# A helical minibinder against a YtkA-like domain

The target was a YtkA-like domain-containing protein from Gloeobacterales, and the sequence used may represent just one domain of it.

Target sequence: MKPTQIATALLLSAMLVFPGFAYGKPKHGGQVVAVQGHQFELVVEPEAKGTHLDLFISDPSDKPVTTATVKMQVIGPDGQRTVLPLKYGGGHYTVVLPGAAKGEYKVVTLATVSGKKLNSRFNFNL

The site lay mostly on β-strands, where lysines and arginines surrounded a hydrophobic patch of valine and leucine. The binder, 64 residues long, faced it with two helices.

Starting binder: SLEERIALIQARLEAAYQAQEAYERAVQEPGQTEETRERNRRLYEAYLDIIDTLMDILAALQAQ

Here is the predicted structure of the unmutated complex.
């Protein structure tokens, strides 16, 4: 039986979204934060070789923002801080977080959109 | 040393992040005057500029 296992992997990624954060309605199964009329949605996909962090940004007209400069601070369970740039592709900004220490992660995104700085915060557990 | 510089920038980022988060909350506090809210908003924005710079420095040091 194979189709259920494929669906299960996708559902597990969505199941890592924690209640209690301020969310709008997610379009991609992630956590949504609204920042100055923009929607930031983070999808966290743990995989064997690293954790994919996929960030979707929409403007106030609900259109994808494709021209931002995006970077993240990722604060791991041990308090170590890594700064990672994200690259746009496939409708979102993405980076692979190396390593997979278990525990709570905090993410601070900084997106520069036409000279305006927008930041959002996310938490996830691995 | 590189390790010492990385540790210093990480500590400054942690402090700047905490300050920015505090001013983000302060901007939302009810009952303040508009002058106080504007001051808090300017400080929130100033800390975003500081964080932006420190993130670039840390990324460059970590790429060594």
């Amino acid at each position: 039986m194979k189709p259920t296992q494929i669906a299960t992997a996708l559902l597990l990624s969505a199941m890592l979204v924690f209640p209690g954060f301020a969310y709008g309605k997610p379009k991609h199964g992630g956590q949504v934060v609204a920042v100055q009329g923009h929607q930031f949605e983070l999808v966290v996909e743990p995989e064997a070789k690293g954790t994919h962090l996929d960030l979707f940004i929409s403007d106030p007209s609900d259109k994808p923002v494709t021209t931002a400069t995006v970077k993240m601070q990722v604060i791991g369970p041990d308090g170590q801080r890594t700064v990672l740039p994200l690259k746009y592709g496939g409708g979102h900004y993405t980076v692979v977080l190396p390593g997979a220490a278990k525990g709570e992660y905090k993410v601070v995104t900084l997106a520069t959109v036409s000279g305006k700085k927008l930041n959002s915060r996310f938490n996830f557990n691995l | 040393s590189l390790e010492e510089r990385i540790a210093l920038i990480q500590a400054r980022l942690e402090a700047a992040y905490q300050a920015q988060e505090a001013y983000e909350r302060a901007v939302q506090e009810p009952g303040q005057t508009e002058e106080t809210r504007e001051r808090n908003r300017r400080l929130y924005e100033a800390y975003l500029d500081i964080i932006d710079t420190l993130m670039d420095i840390l990324a460059a040091l970590q790429a060594q």

All structures and binding effects described here were computed, and only experiments could confirm them. Each mutant of the binder was built from, and compared with, the best design at that point, called the template.

## The target's lysines and hydrophobic patch

Asp52, on the binder's second helix, formed salt bridges with target Lys71 and Lys117, hydrogen-bonded to Lys71 through the backbone and lay against Leu110. Asp52Trp was predicted to diminish binding sharply. No reliable bound arrangement emerged, probably because a bulky, neutral ring could not pair with the lysines.

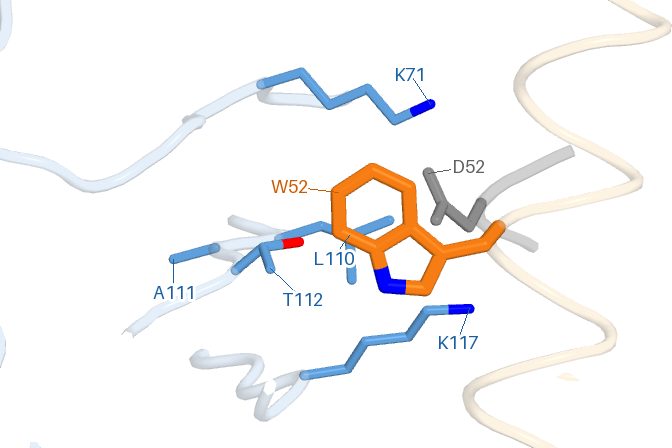
Asp52Trp near target Lys71, Leu110 and Lys117, with the old side chain in gray, the new one in orange and target residues in blue. Dashes in these pictures mark polar contacts in a single prediction; the text goes by what most predictions agree on, which may be fewer bonds.

Asp52Met put a slimmer, flexible side chain in place of the same lysine-bridging aspartate. The modelled interface again deteriorated severely, and the binder's placement was uncertain. This pointed to the missing charge more than to ring bulk.

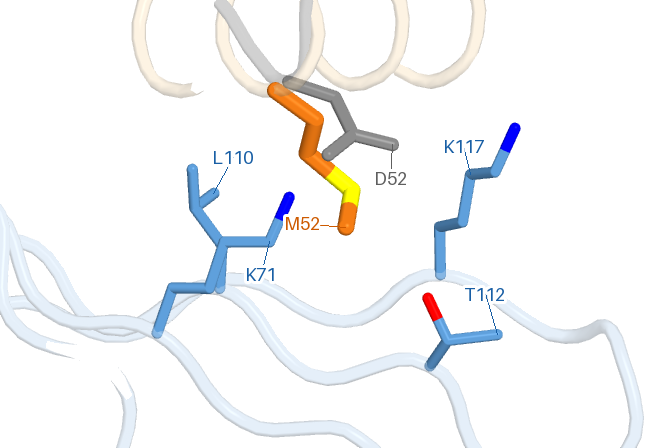
Asp52Met with target Lys71, Leu110, Thr112 and Lys117.

Glu21Asp/Leu48Phe shortened a first-helix residue resting against target Arg121 and enlarged a second-helix residue touching target Lys117 and Asn119. The pair was predicted to diminish binding greatly. No dependable complex was obtained, and the cost could not be assigned to either mutation.

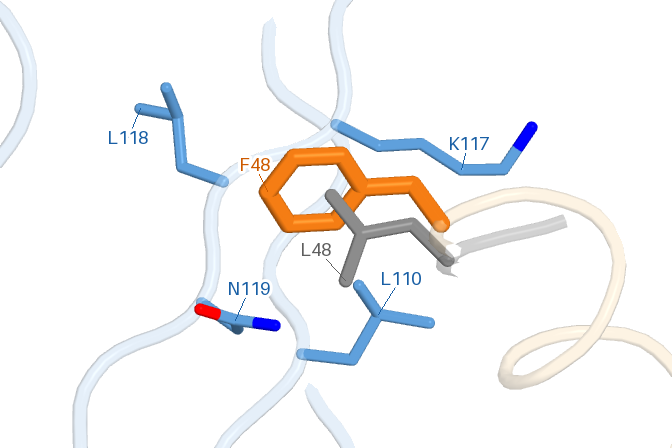
Leu48Phe with target Leu110, Lys117, Leu118 and Asn119.

Met55Gln altered a second-helix residue nestled among target Lys71, Met72, Gln73, Val83 and Leu110. The modelled interface deteriorated badly, leaving no trustworthy binding position. Glutamine has nearly methionine's reach, but its polar amide probably suited the valine and leucine poorly.

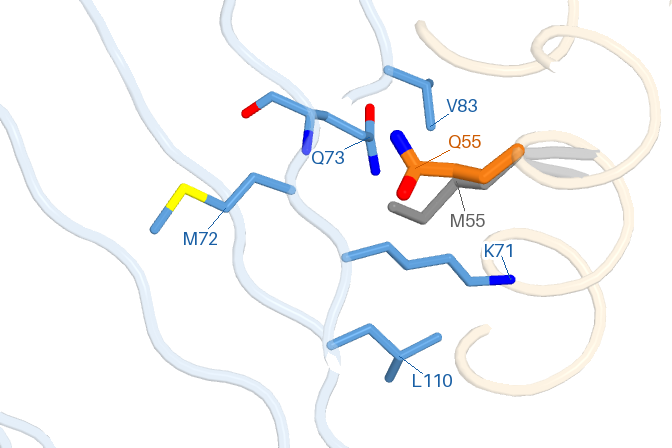
Met55Gln, laid onto the earlier design's pose, with target Lys71, Met72, Gln73, Val83 and Leu110.

Met55Asn placed a shorter amide in that same hydrophobic patch. Predicted binding was greatly diminished here too, with no well-defined complex. Asparagine presumably shared glutamine's polarity problem while filling less space. The starting design remained the template.

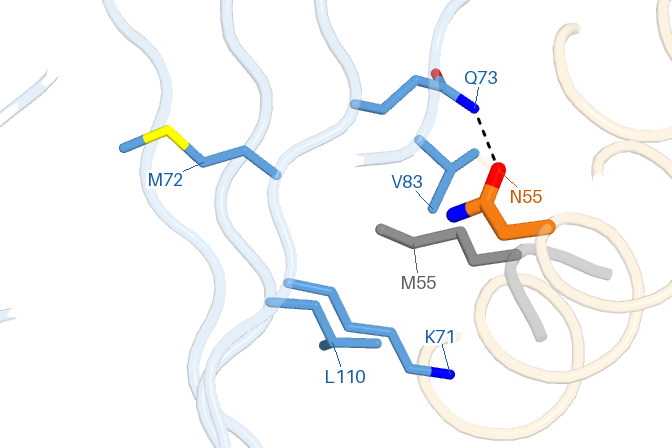
Met55Asn with target Lys71, Met72, Gln73, Val83 and Leu110.

## The edges and centre of the site

Gln10Ser/Arg41Gln changed one residue on each helix. Gln10 had touched target Arg81 and hydrogen-bonded to its backbone, whereas Arg41 had no stable partner. The mutant was predicted to boost binding and became the template. Ser10 still touched Arg81 without the hydrogen bond, Gln41 bonded to Gln36 in a target loop, and binder Tyr17 gained a bond to target Gln73. Shedding a positive charge near a basic surface may have helped, although neither mutation was tested alone.

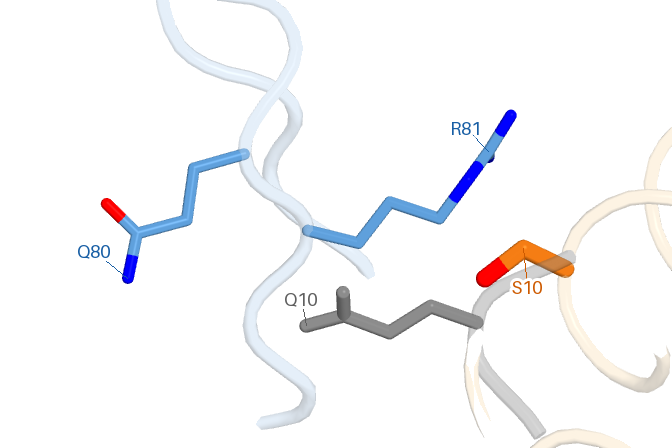
Gln10Ser with target Gln80 and Arg81.

Met55Trp/Asp56Gln enlarged the residue over the target's Val83 and Leu110 and neutralized its neighbour, which had formed a salt bridge with target Lys71. Predicted binding was essentially unchanged, so the template stayed. Trp55 kept methionine's partners and also reached target Val108 and Thr109, while Gln56 only grazed Lys71. Broader hydrophobic contact may have offset the lost salt bridge, or both changes may have mattered little.

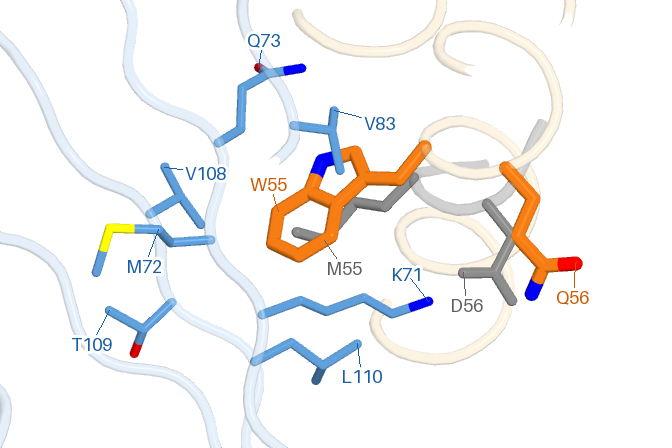
Met55Trp/Asp56Gln with target Lys71, Gln73, Val83, Val108 and Leu110.

Asp52Phe revisited the aspartate between target Lys71 and Lys117. The modelled interface deteriorated drastically, and the binder could not be placed with confidence. Like tryptophan and methionine, phenylalanine had no negative charge to offer the lysines, the likeliest common explanation.

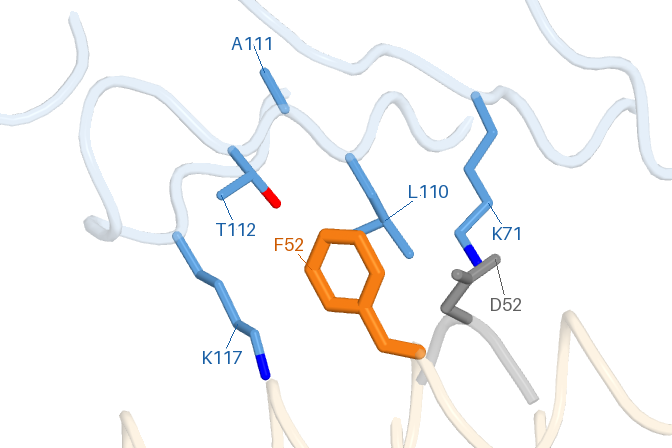
Asp52Phe with target Lys71, Leu110, Thr112 and Lys117.

## Around target Gln73 and Lys117

Leu13Val shortened a first-helix residue that, in this template, only brushed target Gln73. Predicted binding diminished steeply. Val13 brushed Gln73 too, but binder Tyr17 lost its contact and hydrogen bond with that residue, and binder Glu14 lay less closely against target Arg81. The direct contacts did not explain so large an effect; leucine may have helped position its neighbours, and β-branched valine is less suited to helices.

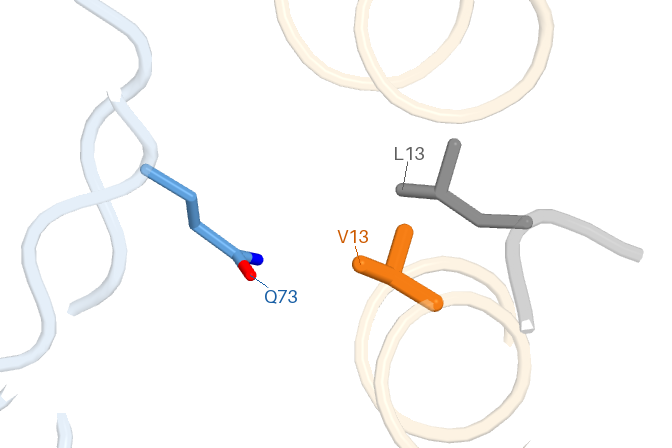
Leu13Val with target Gln73.

Leu48Tyr introduced a hydroxyl-bearing ring where the binder met target Lys117 and Asn119. The modelled interface was about as good as before, and the mutation was not kept. Tyr48 touched target Leu110, Ala111, Lys117 and Leu118 and hydrogen-bonded to Ala111 and Thr112. However, binder Asp52 lost its salt bridge to Lys117, which may have cancelled those gains.

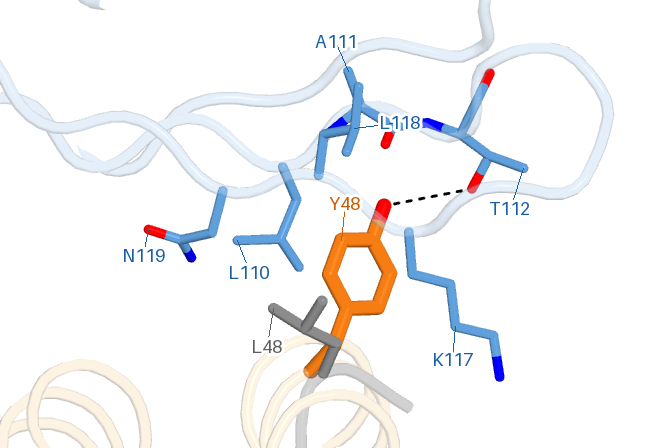
Leu48Tyr with target Leu110, Ala111, Thr112, Lys117, Leu118 and Asn119.

With Leu13His, a polar ring replaced the leucine at the fringe of target Gln73. This was predicted to diminish binding. His13 reached target Val108, but binder Glu14 lost its salt bridge to target Arg81 and binder Tyr17 its hydrogen bond to Gln73. As with valine, the harm seemed to pass through neighbouring residues.

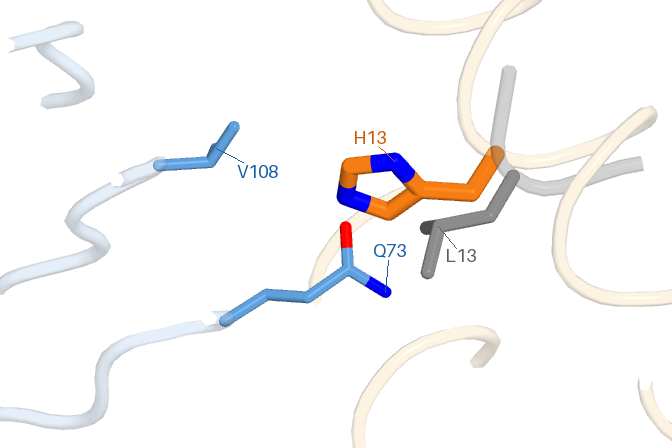
Leu13His with target Gln73 and Val108.

Leu13Glu/Gln62Arg put charges in place of that leucine and of a second-helix glutamine bonded to the backbone of target Arg81. The modelled interface deteriorated markedly. Glu13 nonetheless formed a hydrogen bond to target Gln73 and a salt bridge to Arg81, and Arg62 kept the backbone bond. Close contacts made by binder Glu14, Tyr17 and Glu21 were lost. Removing leucine or adding a positive charge beside Arg81 could each have been responsible.

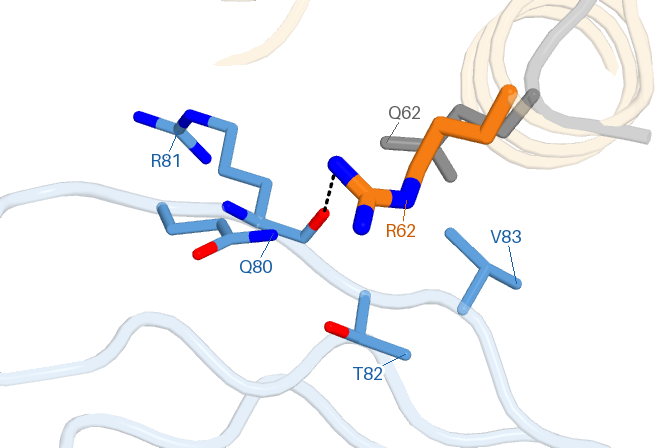
Gln62Arg with target Gln80, Arg81, Thr82 and Val83.

## The target strand from Lys117 to Arg121

Glu45Gln neutralized a second-helix residue that had no consistent contact with the target. The modelled interface improved, and this mutant became the template. Gln45 lay against target Lys117 and hydrogen-bonded to its backbone, while binder Leu48 gained contact with target Leu118. Unlike a carboxylate, an amide can donate a hydrogen bond to a backbone carbonyl, which may explain the advantage.

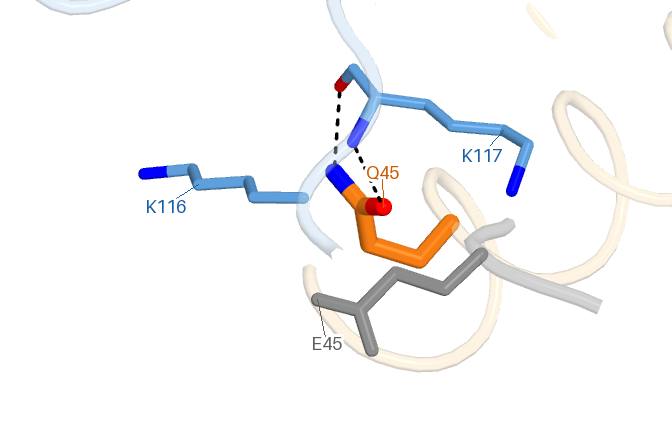
Glu45Gln with target Lys116 and Lys117.

Gln45Asn shortened the side chain bonded to the backbone of target Lys117 by one methylene. It was predicted to diminish binding and was discarded. Asn45 made no lasting contact, and binder Gln41 and Tyr44 lost touch with target Gln36. The amide apparently needed glutamine's length to reach the strand.

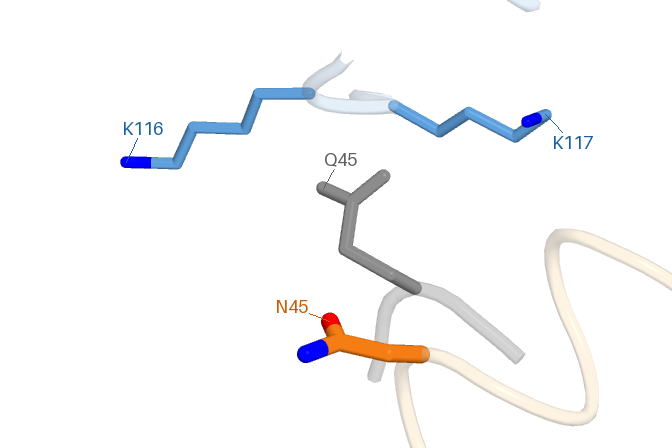
Gln45Asn with target Lys116 and Lys117.

Tyr17Glu replaced a first-helix ring that rested against target Gln73 and Val108 and hydrogen-bonded to Gln73. Predicted binding received a boost, making this the new template. Glu17 retained the Gln73 bond and Val108 contact, and added hydrogen bonding to target Asn119 and Arg121 along with a salt bridge to Arg121. Binder Leu13 also settled against target Gln73 and Arg81. A carboxylate probably matched this polar, positively charged area better than the ring had.

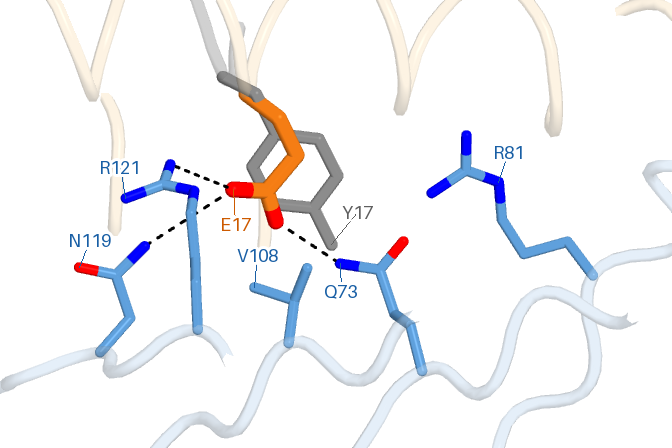
Tyr17Glu with target Gln73, Arg81, Val108, Asn119 and Arg121.

## Side chains flanking the hydrophobic patch

Leu48Asn/Gln62Thr shortened or reshaped two second-helix contacts. Leu48 had by then been touching target Leu110, Lys117, Leu118 and Asn119, and Gln62 had bonded to the backbone of target Arg81 and Val83. The modelled interface deteriorated. Asn48 touched only Lys117, bonding to its backbone, Thr62 had no regular partner, and binder Gln45 lost its own backbone bond. Reduced hydrophobic cover and reduced reach were both plausible causes, and this mutant could not separate them.

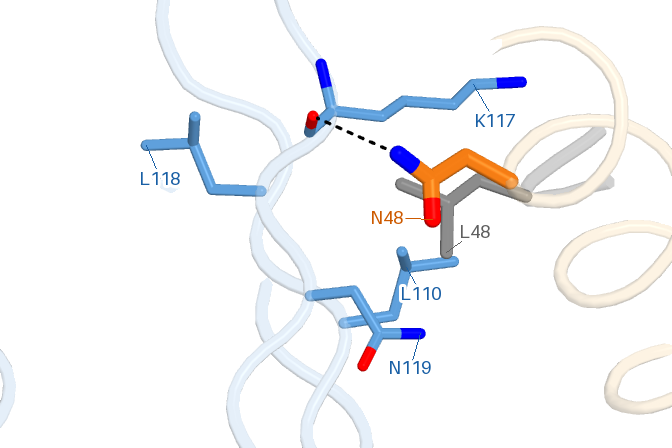
Leu48Asn with target Leu110, Lys117, Leu118 and Asn119.

Glu21Met removed the charge from the binder residue lying along target Arg121. Predicted binding held about level, and the template was retained. Met21 made the same contact, suggesting that this position supplied mainly a surface for the arginine to rest on.

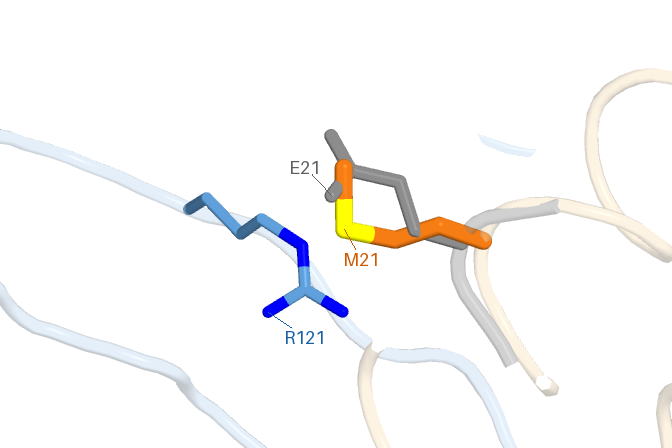
Glu21Met with target Arg121.

Leu58Ile moved the branch point of a second-helix side chain touching target Arg81 and Val83. The modelled interface showed no appreciable change, and the mutation was not adopted. Ile58 kept the Val83 contact but not the one with Arg81, which therefore seemed dispensable.

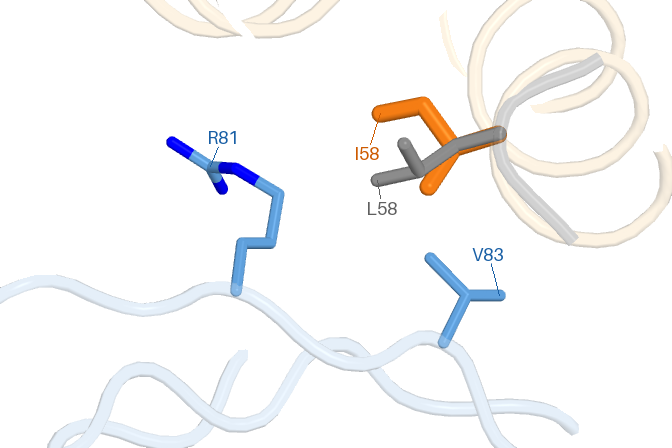
Leu58Ile with target Arg81 and Val83.

## What the target wants from a binder

The best design carried Gln10Ser/Tyr17Glu/Arg41Gln/Glu45Gln. It was predicted to bind far better than the starting design, with a confidently modelled interface.

Final binder: SLEERIALISARLEAAEQAQEAYERAVQEPGQTEETRERNQRLYQAYLDIIDTLMDILAALQAQ

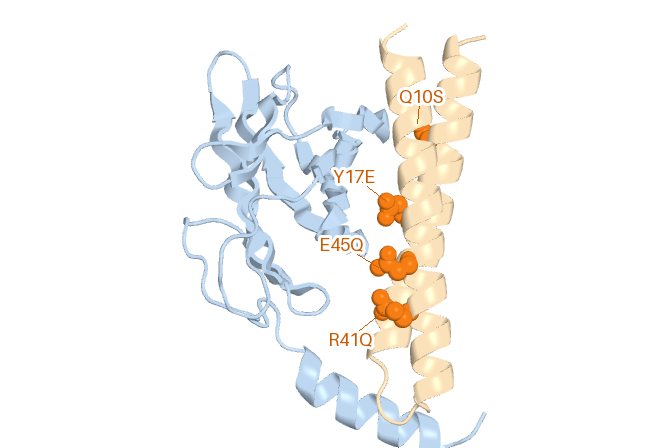
The whole final complex, with the target in pale blue, the binder in pale orange and side chains that differ from the start as orange spheres.

The predictions favored a hydrophobic centre bordered by acidic and amide side chains. On the binder's second helix, they favored aspartate at 52 between target Lys71 and Lys117, a large hydrophobic residue at 55 over target Val83 and Leu110, and glutamine at 45 to reach the Lys117 backbone. Leucine or tyrosine served at 48, and leucine or isoleucine at 58. On the first helix, they favored leucine at 13 and glutamate at 17, facing target Gln73, Asn119 and Arg121, while position 21 accepted glutamate or methionine. Ser10 and Gln41 were supported only as a pair.

The predictions argued against hydrophobic replacements at 52, polar amides at 55, a shorter amide at 45 and any of the tested substitutes for Leu13. They also disfavored both double mutants that altered Gln62, as well as Glu21Asp/Leu48Phe, without isolating a cause. New contacts brought no predicted gain in several mutants that also disturbed existing ones, so each mutation was best judged by its effect on the whole interface.